# Mutating a minibinder against a YafQ family toxin

The target is a type II toxin-antitoxin system YafQ family toxin from Bacteroidota: MTPLRKSETETPLHTNLSTIFYQASAVKYRIETPASFTKALKRCLKRGLKYENFEYVVKMLAKSGNLPPKYRQHKLSGKYDGLWECHIQPDWLLIWRQDDEKLVLVMINTGSHSDLF

The starting design is an 83-residue minibinder: MKEKERDEREKAQLNMFIAIIYLEDMIENNPKISKKLYELIKKEFYKDLKEQLKKAKNKEDKKFLKRMKKIMDKAFKKYEKKQ

Co-folded model of the target and the binder:
């Protein structure tokens, strides 16, 4: 039987589904998604952008923090200094913070270039 | 406050959205979780989905939740087929 993995920093007021499922998974990084990111993602889905493309990218990031070259993963400067960016598909960007000490990915923003910049 | 209630609904949708990422990883890469743990995970997912559908305030939220259900129905079926 594989034991559940726990984040050392997690003291939940209420253990939620994502916490339980993270603990049952083998991903390297825990994912956090602030409310502002959820709004941005829902806007993209409403425009007809494909959830499956976003899901694949976030899955790859959760597993290793790295994406295949076609996603053009790179660090940003300027407005989003120190954050990472990739191209989920043409004109659909994802911006996140990566904490390699805590093994956490914080989804910051998503959308077209004009939405974000 | 109405904004606090909206924020809580969106946080719950967020948690379900991310839970799908983890469950798909479990399905692909950790097939040795116990049957008991698997059934608990499945039960809790559908319980949370049902509660969120009851609380949904608009068509957009309902569409999002139904999309999440469709994705997870497929994922659970896929996992059970491999077992």
């Amino acid at each position: 039987m594989t034991p559940l993995r726990k984040s050392e920093t997690e003291t939940p007021l209420h253990t939620n589904l994502s916490t339980i499922f993270y603990q049952a998974s083998a991903v390297k990084y825990r994912i956090e998604t602030p409310a502002s990111f959820t709004k941005a993602l829902k806007r993209c889905l409403k425009r007809g952008l494909k959830y499956e493309n976003f899901e694949y990218v976030v899955k790859m990031l959760a597993k290793s923090g790295n994406l295949p070259p076609k996603y053009r993963q790179h660090k940003l400067s300027g407005k989003y200094d120190g954050l990472w960016e990739c191209h989920i598909q043409p004109d659909w960007l994802l911006i996140w913070r990566q904490d390699d000490e805590k093994l956490v990915l914080v989804m910051i923003n998503t959308g077209s270039h004009s939405d974000l910049f | 406050m109405k904004e606090k209630e909206r924020d809580e609904r969106e946080k719950a949708q967020l948690n379900m959205f991310i839970a799908i990422i983890y469950l798909e990883d479990m399905i692909e890469n950790n097939p040795k979780i116990s049957k008991k743990l698997y059934e608990l995970i499945k039960k809790e997912f559908y319980k949370d989905l049902k509660e969120q559908l009851k609380k949904a305030k608009n068509k957009e939220d309902k569409k999002f939740l139904k999309r999440m259900k469709k994705i997870m129905d497929k994922a659970f079926k896929k996992y059970e087929k491999k077992q």

The binder has three helices. The first lies across the target's L17, F21, V27, I31 and T33 and reaches its K59 and K63. The second meets the target's L4, I20 and F21, and the third faces its K42, L45, K46 and Y51.

All structures and binding effects here are computed predictions, not experimental measurements. Each variant is made from the best design so far and compared with it. Mutated residues always belong to the binder.

## K63I and I71M

Both positions are in helix 3, where binder K63 has no lasting partner and I71 rests against target Y51. The variant brings a large predicted gain, and both mutations are kept. M71 holds Y51 and also reaches E55, while I63 stays clear of the target. Methionine's longer, flexible chain may cover this patch better, though its contribution is not isolated.

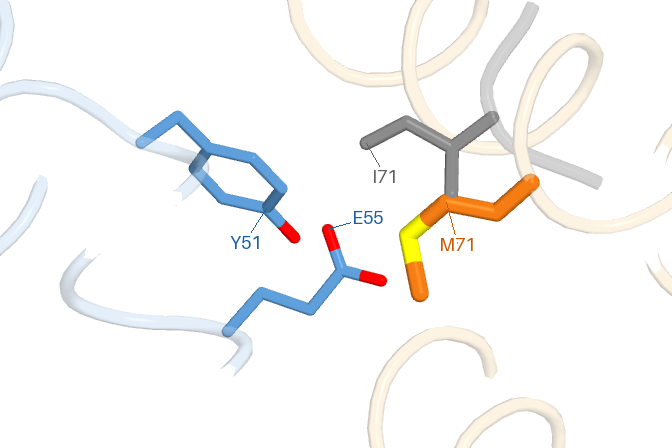
I71M beside target Y51 and E55, with the old side chain gray, the new one orange and target residues blue. The close-ups each come from a single predicted structure, whose polar contacts are dashed; the description keeps to bonds found in a majority of the models.

## I21Y and D61H

I21 in helix 1 touches target K59, and D61 in helix 3 forms a salt bridge with target K42. Computed binding goes down sharply, and the pair is dropped. The binder can no longer be placed reliably, so its contacts cannot be read. Crowding by tyrosine and loss of the charge pair are both plausible causes.

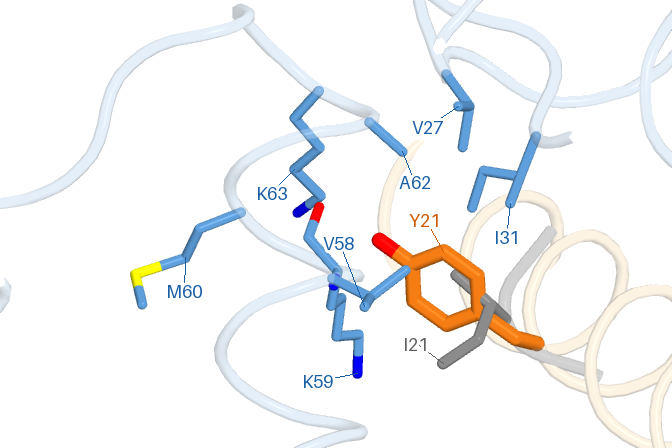
I21Y among target V27, V58, K59 and K63.

## F45W and K47N

In helix 2, F45 lies against target L17 and F21, while K47 is off the interface. The modelled interaction gets weaker, so neither mutation stays. W45 keeps the same partners and N47 finds none, but binder D48 loses target L17 and binder I18 loses target S18. The larger ring may nudge its surroundings apart.

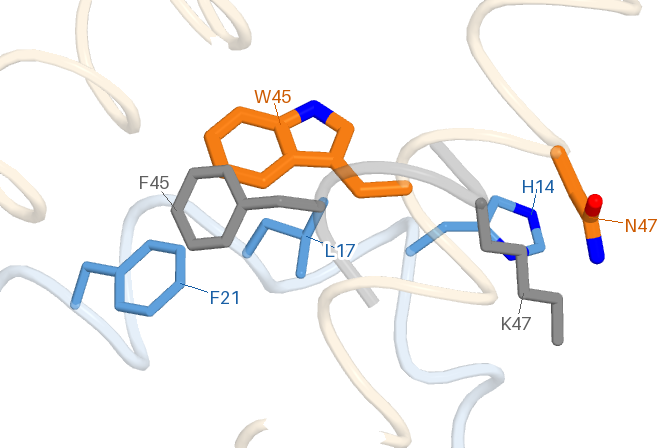
F45W and K47N with target H14, L17 and F21.

## M26N and D61Q

M26 in helix 1 contacts target A24, and D61 pairs with target K42. The result is a large predicted loss, and the variant is discarded. N26 adds a hydrogen bond to the A24 backbone, but neutral Q61 lets go of K42. Both replacements of D61 accompany large losses, suggesting that its charge helps, although neither was made alone.

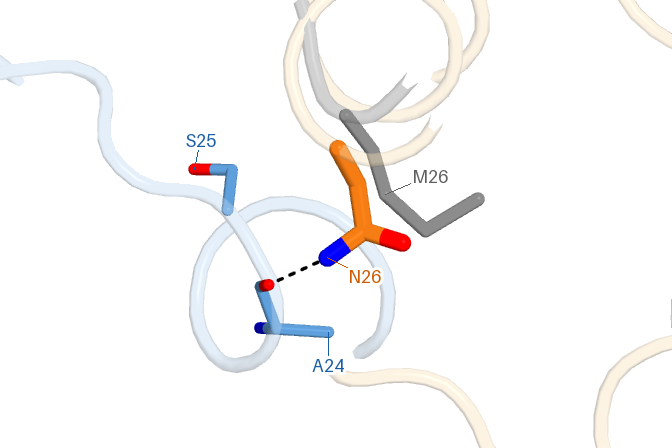
M26N next to target A24 and S25.

## L14M and L37E

L14 in helix 1 sits against target T33, F37 and T38; L37 in helix 2 currently has no persistent contact. This pair is predicted to boost binding greatly and is carried forward. M14 retains T33 and T38 and trades F37 for L41, while E37 stays unengaged. An unbranched side chain may settle better into this partly hydrophobic patch.

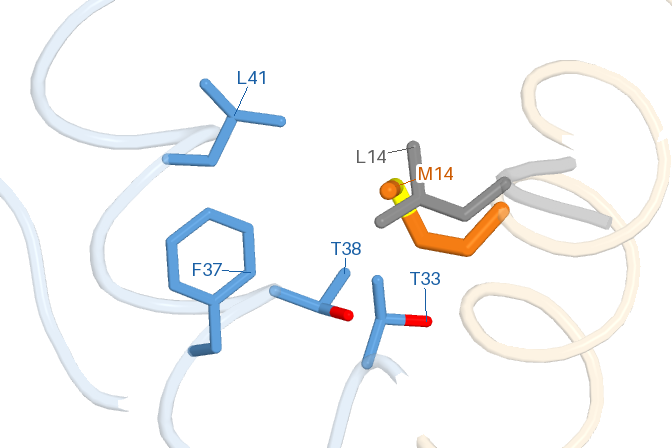
L14M with target T33, F37, T38 and L41.

## D25S and M26Y

Binder D25 lies along the target's S25–V27 loop, hydrogen-bonds to the backbone of A26 and V27, and pairs with K63. Binder M26 touches target F21 and A24. Computed binding is essentially unchanged, and the variant is not adopted. The new serine only grazes the target, whereas Y26 extends to target P3 and S25. Added ring contact may offset the lost polar bonds.

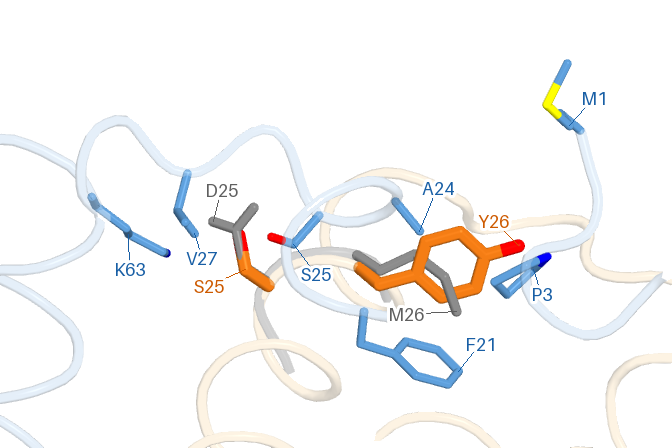
D25S and M26Y with target P3, F21, A24, S25, V27 and K63.

## F17V and E60W

F17 in helix 1 covers target F54, E55 and V58, and E60 in helix 3 forms a salt bridge with target K46. The variant shows a predicted loss and is set aside. V17 reaches only Y51, and W60 lies along K42, L45 and K46 without a charge to pair. The lost bridge or valine's branched shape could be responsible.

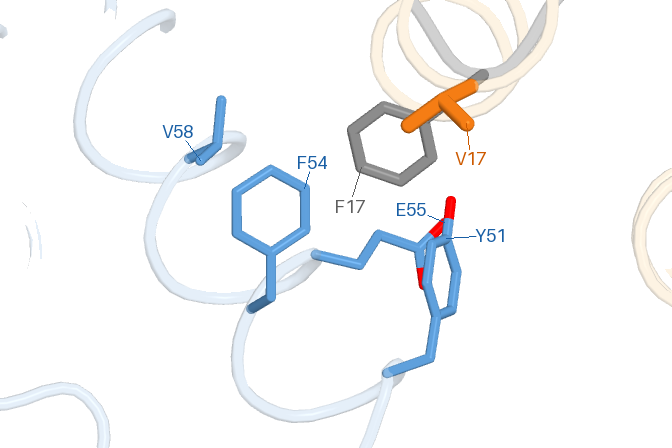
F17V near target Y51, F54, E55 and V58.

## E10T and A19I

In helix 1, E10 touches target T38, and A19 fits against target L17 and S18. The modelled interaction becomes much weaker, and both are rejected. T10 keeps T38 and I19 adds F21, while binder D48 loses target L17. Isoleucine may be too bulky here, and both new residues are beta-branched, which helices generally accommodate poorly.

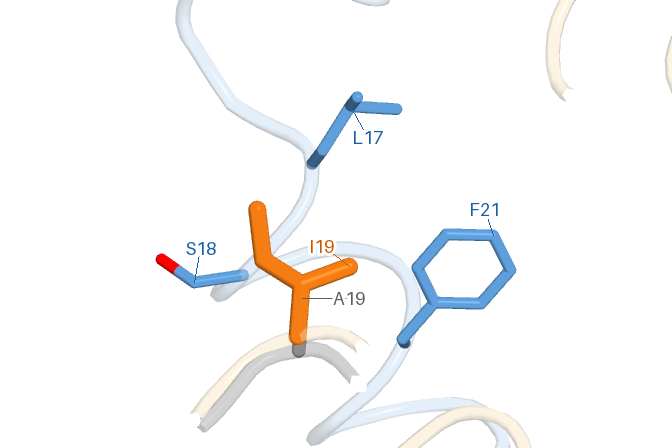
A19I against target L17, S18 and F21.

## F17M and E28Y

F17 contacts target F54, E55 and V58, while E28, further along helix 1, forms salt bridges with target K59 and K63. Computed binding goes down, so the best design so far stands. M17 shifts to L41, Y51 and F54, and Y28 finds no partner. Leaving those lysines without E28's charge is a likely cost.

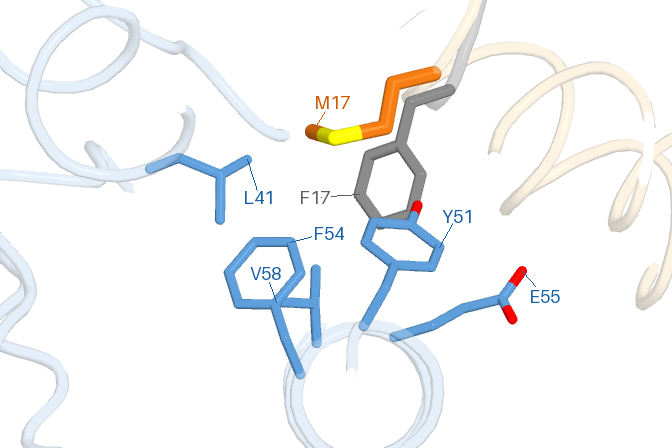
F17M with target L41, Y51, F54, E55 and V58.

## E24R and K70R

E24 in helix 1 sits near the like-charged target E55, and K70 in helix 3 pairs with target E52. These mutations are predicted to diminish binding greatly and are not kept. R24 does form a salt bridge with E55, but R70 loses E52, and binder F17 slips off E55 and V58. Arginine at 24 also brings positive charge near target K59, which may outweigh the new bridge.

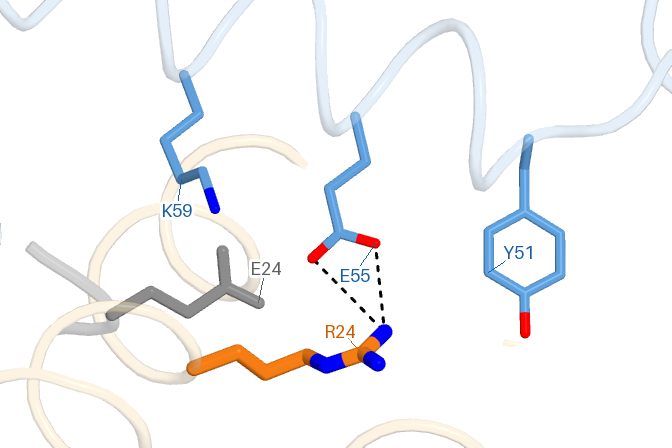
E24R with target Y51, E55 and K59.

## F17A and M26Y

F17 rests on target F54, E55 and V58, and M26 on target F21 and A24. Computed binding goes up, making this the best design so far. A17 merely brushes Y51, while Y26 adds P3. Binder E10 also gains salt bridges with target K39 and K42, and binder I21 reaches target E55. Tyrosine now acts with D25 intact, and alanine may let the helix settle, but their effects cannot be separated.

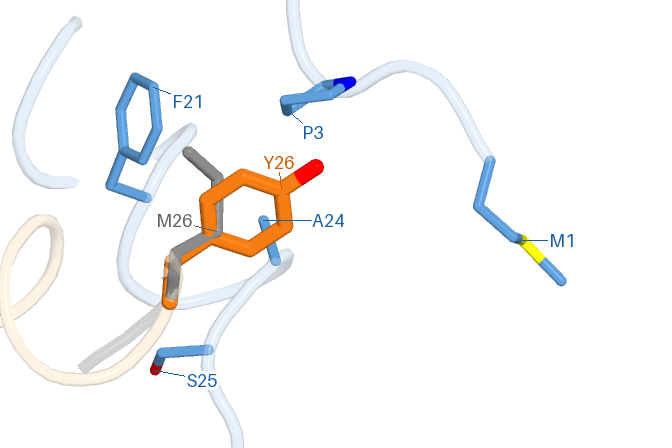
M26Y with target P3, F21, A24 and S25.

## I41E and D48H

In helix 2, I41 contacts target L4 and F21, and D48 lies against target H14 and L17. A large predicted loss follows, and the pair is discarded. E41 sits against I20 and F21, H48 keeps only L17, and salt bridges from binder E10 to target K39 and binder D25 to target K63 disappear. Placing a carboxylate among hydrophobic side chains is probably costly.

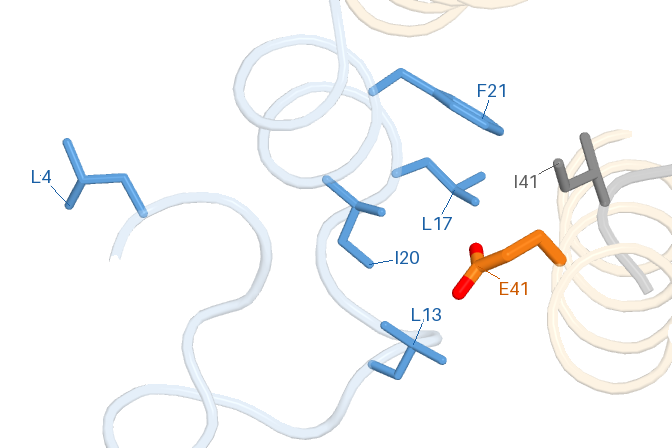
I41E among target L4, L17, I20 and F21.

## L40S and M68I

L40 in helix 2 touches target L4, and M68 in helix 3 touches target Y51. The modelled interaction holds about level, and the variant is not taken up. Both new residues lose their contacts, while binder F64 picks up target L41 and Y51. The old contacts may be dispensable, or F64 may compensate.

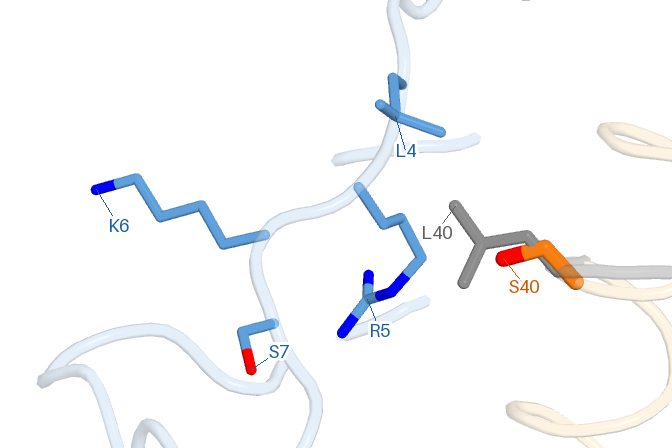
L40S near target L4, R5, K6 and S7.

## R6H and R67D

R6 in helix 1 is close to the like-charged target K39, and R67 in helix 3 lies along target L45 and Y51. There is no real predicted change, so both arginines remain. H6 has no partner, and D67 keeps Y51 but sits near negative E52. One repulsion may simply replace another.

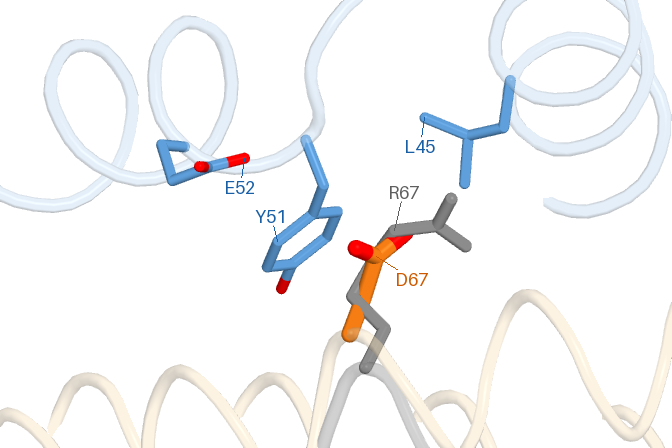
R67D with target L45, Y51 and E52.

## A17I and L40V

A17 only skims target Y51, and L40 contacts target L4. Computed binding falls steeply, and neither mutation is kept. I17 makes only glancing contact with F54, V40 retains L4, and salt bridges from binder E10 to target K39 and binder K70 to target E52 are lost. Since serine at 40 appeared tolerated, suspicion falls on isoleucine, whose branching may disturb how helix 1 sits.

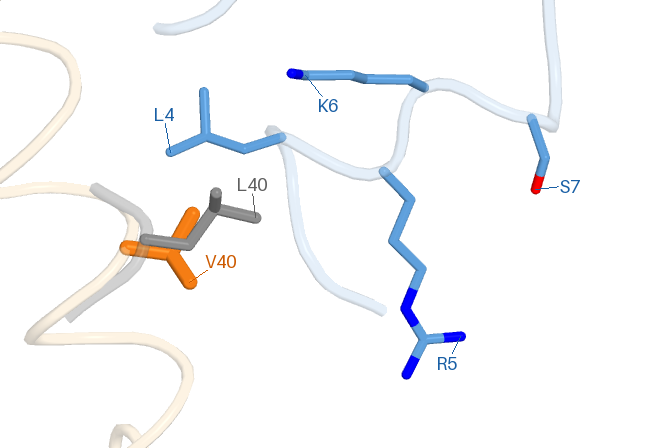
L40V near target L4, R5, K6 and S7.

## D7G and K36E

D7 in helix 1 pairs with target K39, while K36 in helix 2 has no regular partner. Predicted binding stays much the same, and the pair is left behind. G7 loses the bridge, binder E10 also loses K39, and E36 just grazes target R5. The charge pairs with K39 may contribute little, as is common for exposed ones.

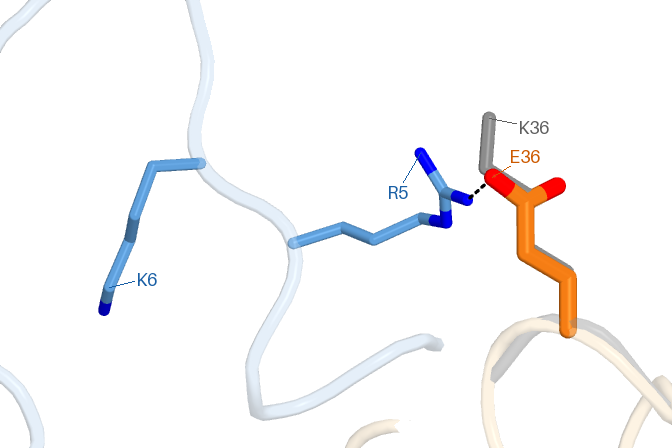
K36E beside target R5 and K6.

## E37L and L40E

E37 now touches target T2 and P3, and L40 touches target L4. The modelled interaction scarcely changes, so the best design so far is retained. Both new residues disengage from the target's N-terminal loop, which suggests these contacts matter little. Because leucine returns to 37 without evident cost, L14M looks the likelier source of the earlier predicted gain.

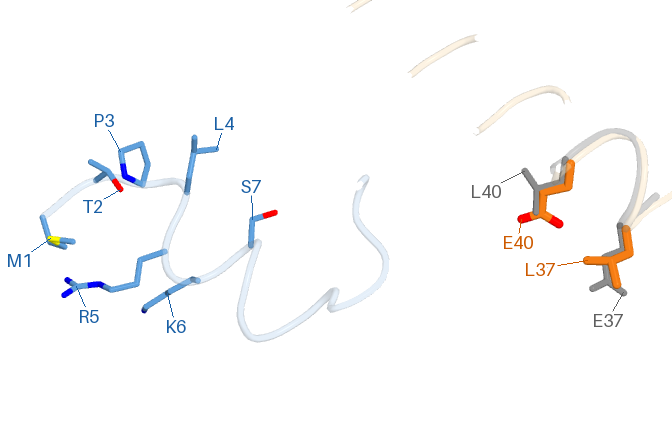
E37L and L40E along target M1 to S7.

## A17M and Y22E

A17 lightly touches target Y51. Y22 in helix 1 nestles among target S18, F21, Y22, V27 and I31 and hydrogen-bonds to the I31 backbone. The predicted loss is large, and the variant is dropped. No reliable binding arrangement emerges. Exchanging a well-enclosed aromatic ring for a charge is the likelier cause, since methionine at 17 previously left the binder in place.

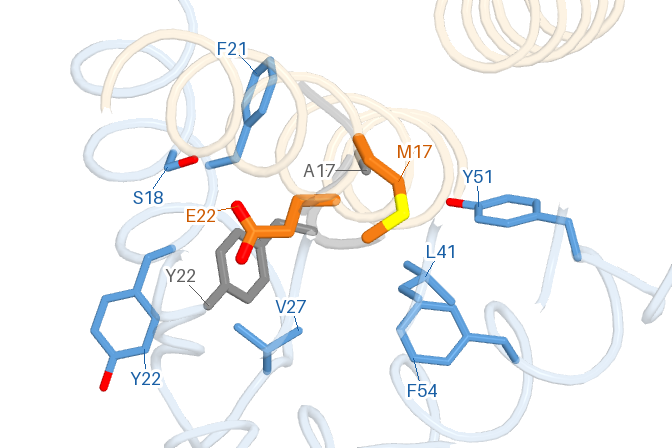
A17M and Y22E with target F21, Y22, V27, Y51 and F54.

## The resulting design

The best design overall carries L14M, F17A, M26Y, L37E, K63I and I71M: MKEKERDEREKAQMNMAIAIIYLEDYIENNPKISKKEYELIKKEFYKDLKEQLKKAKNKEDKIFLKRMKKMMDKAFKKYEKKQ

It is predicted to bind much more strongly than the starting design, and its interface is modelled with confidence.

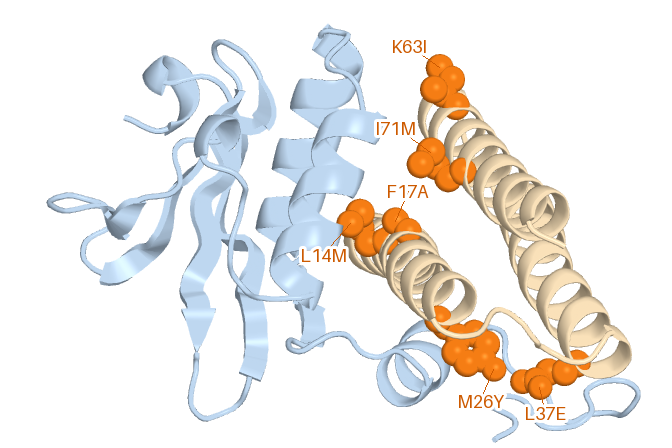
The final complex, with the target pale blue, the binder pale orange and side chains that differ from the start as orange spheres.

## What this target wants from a binder

Every mutation came in a pair, so preferences at single positions are inferences. The predictions favor a largely hydrophobic center around target L17, F21, V27 and I31. Binder Y22 supplies an enclosed ring and a hydrogen bond, supported by I18, L23, I41 and F45, with a small A19 and an aromatic Y26. Flexible methionines suit binder position 14, against target T33, T38 and L41, and position 71, against target Y51. Alanine is enough at binder position 17.

Around this center, the predictions favor acidic side chains facing the target's lysines: binder E24, D25 and E28 toward K59 and K63, and E10 and E60 near K42 and K46. Binder D61 also seems worth keeping, although its bridge to K42 does not persist in the final model. Binder K70 complements target E52.

The predictions argue against charge at binder positions 22 and 41, extra bulk at 19, 21 and 45, beta-branching at 17, and positive charge at 24. Binder positions 6, 7, 36, 37, 67 and 68 appear more forgiving, as does 40 with serine or glutamate.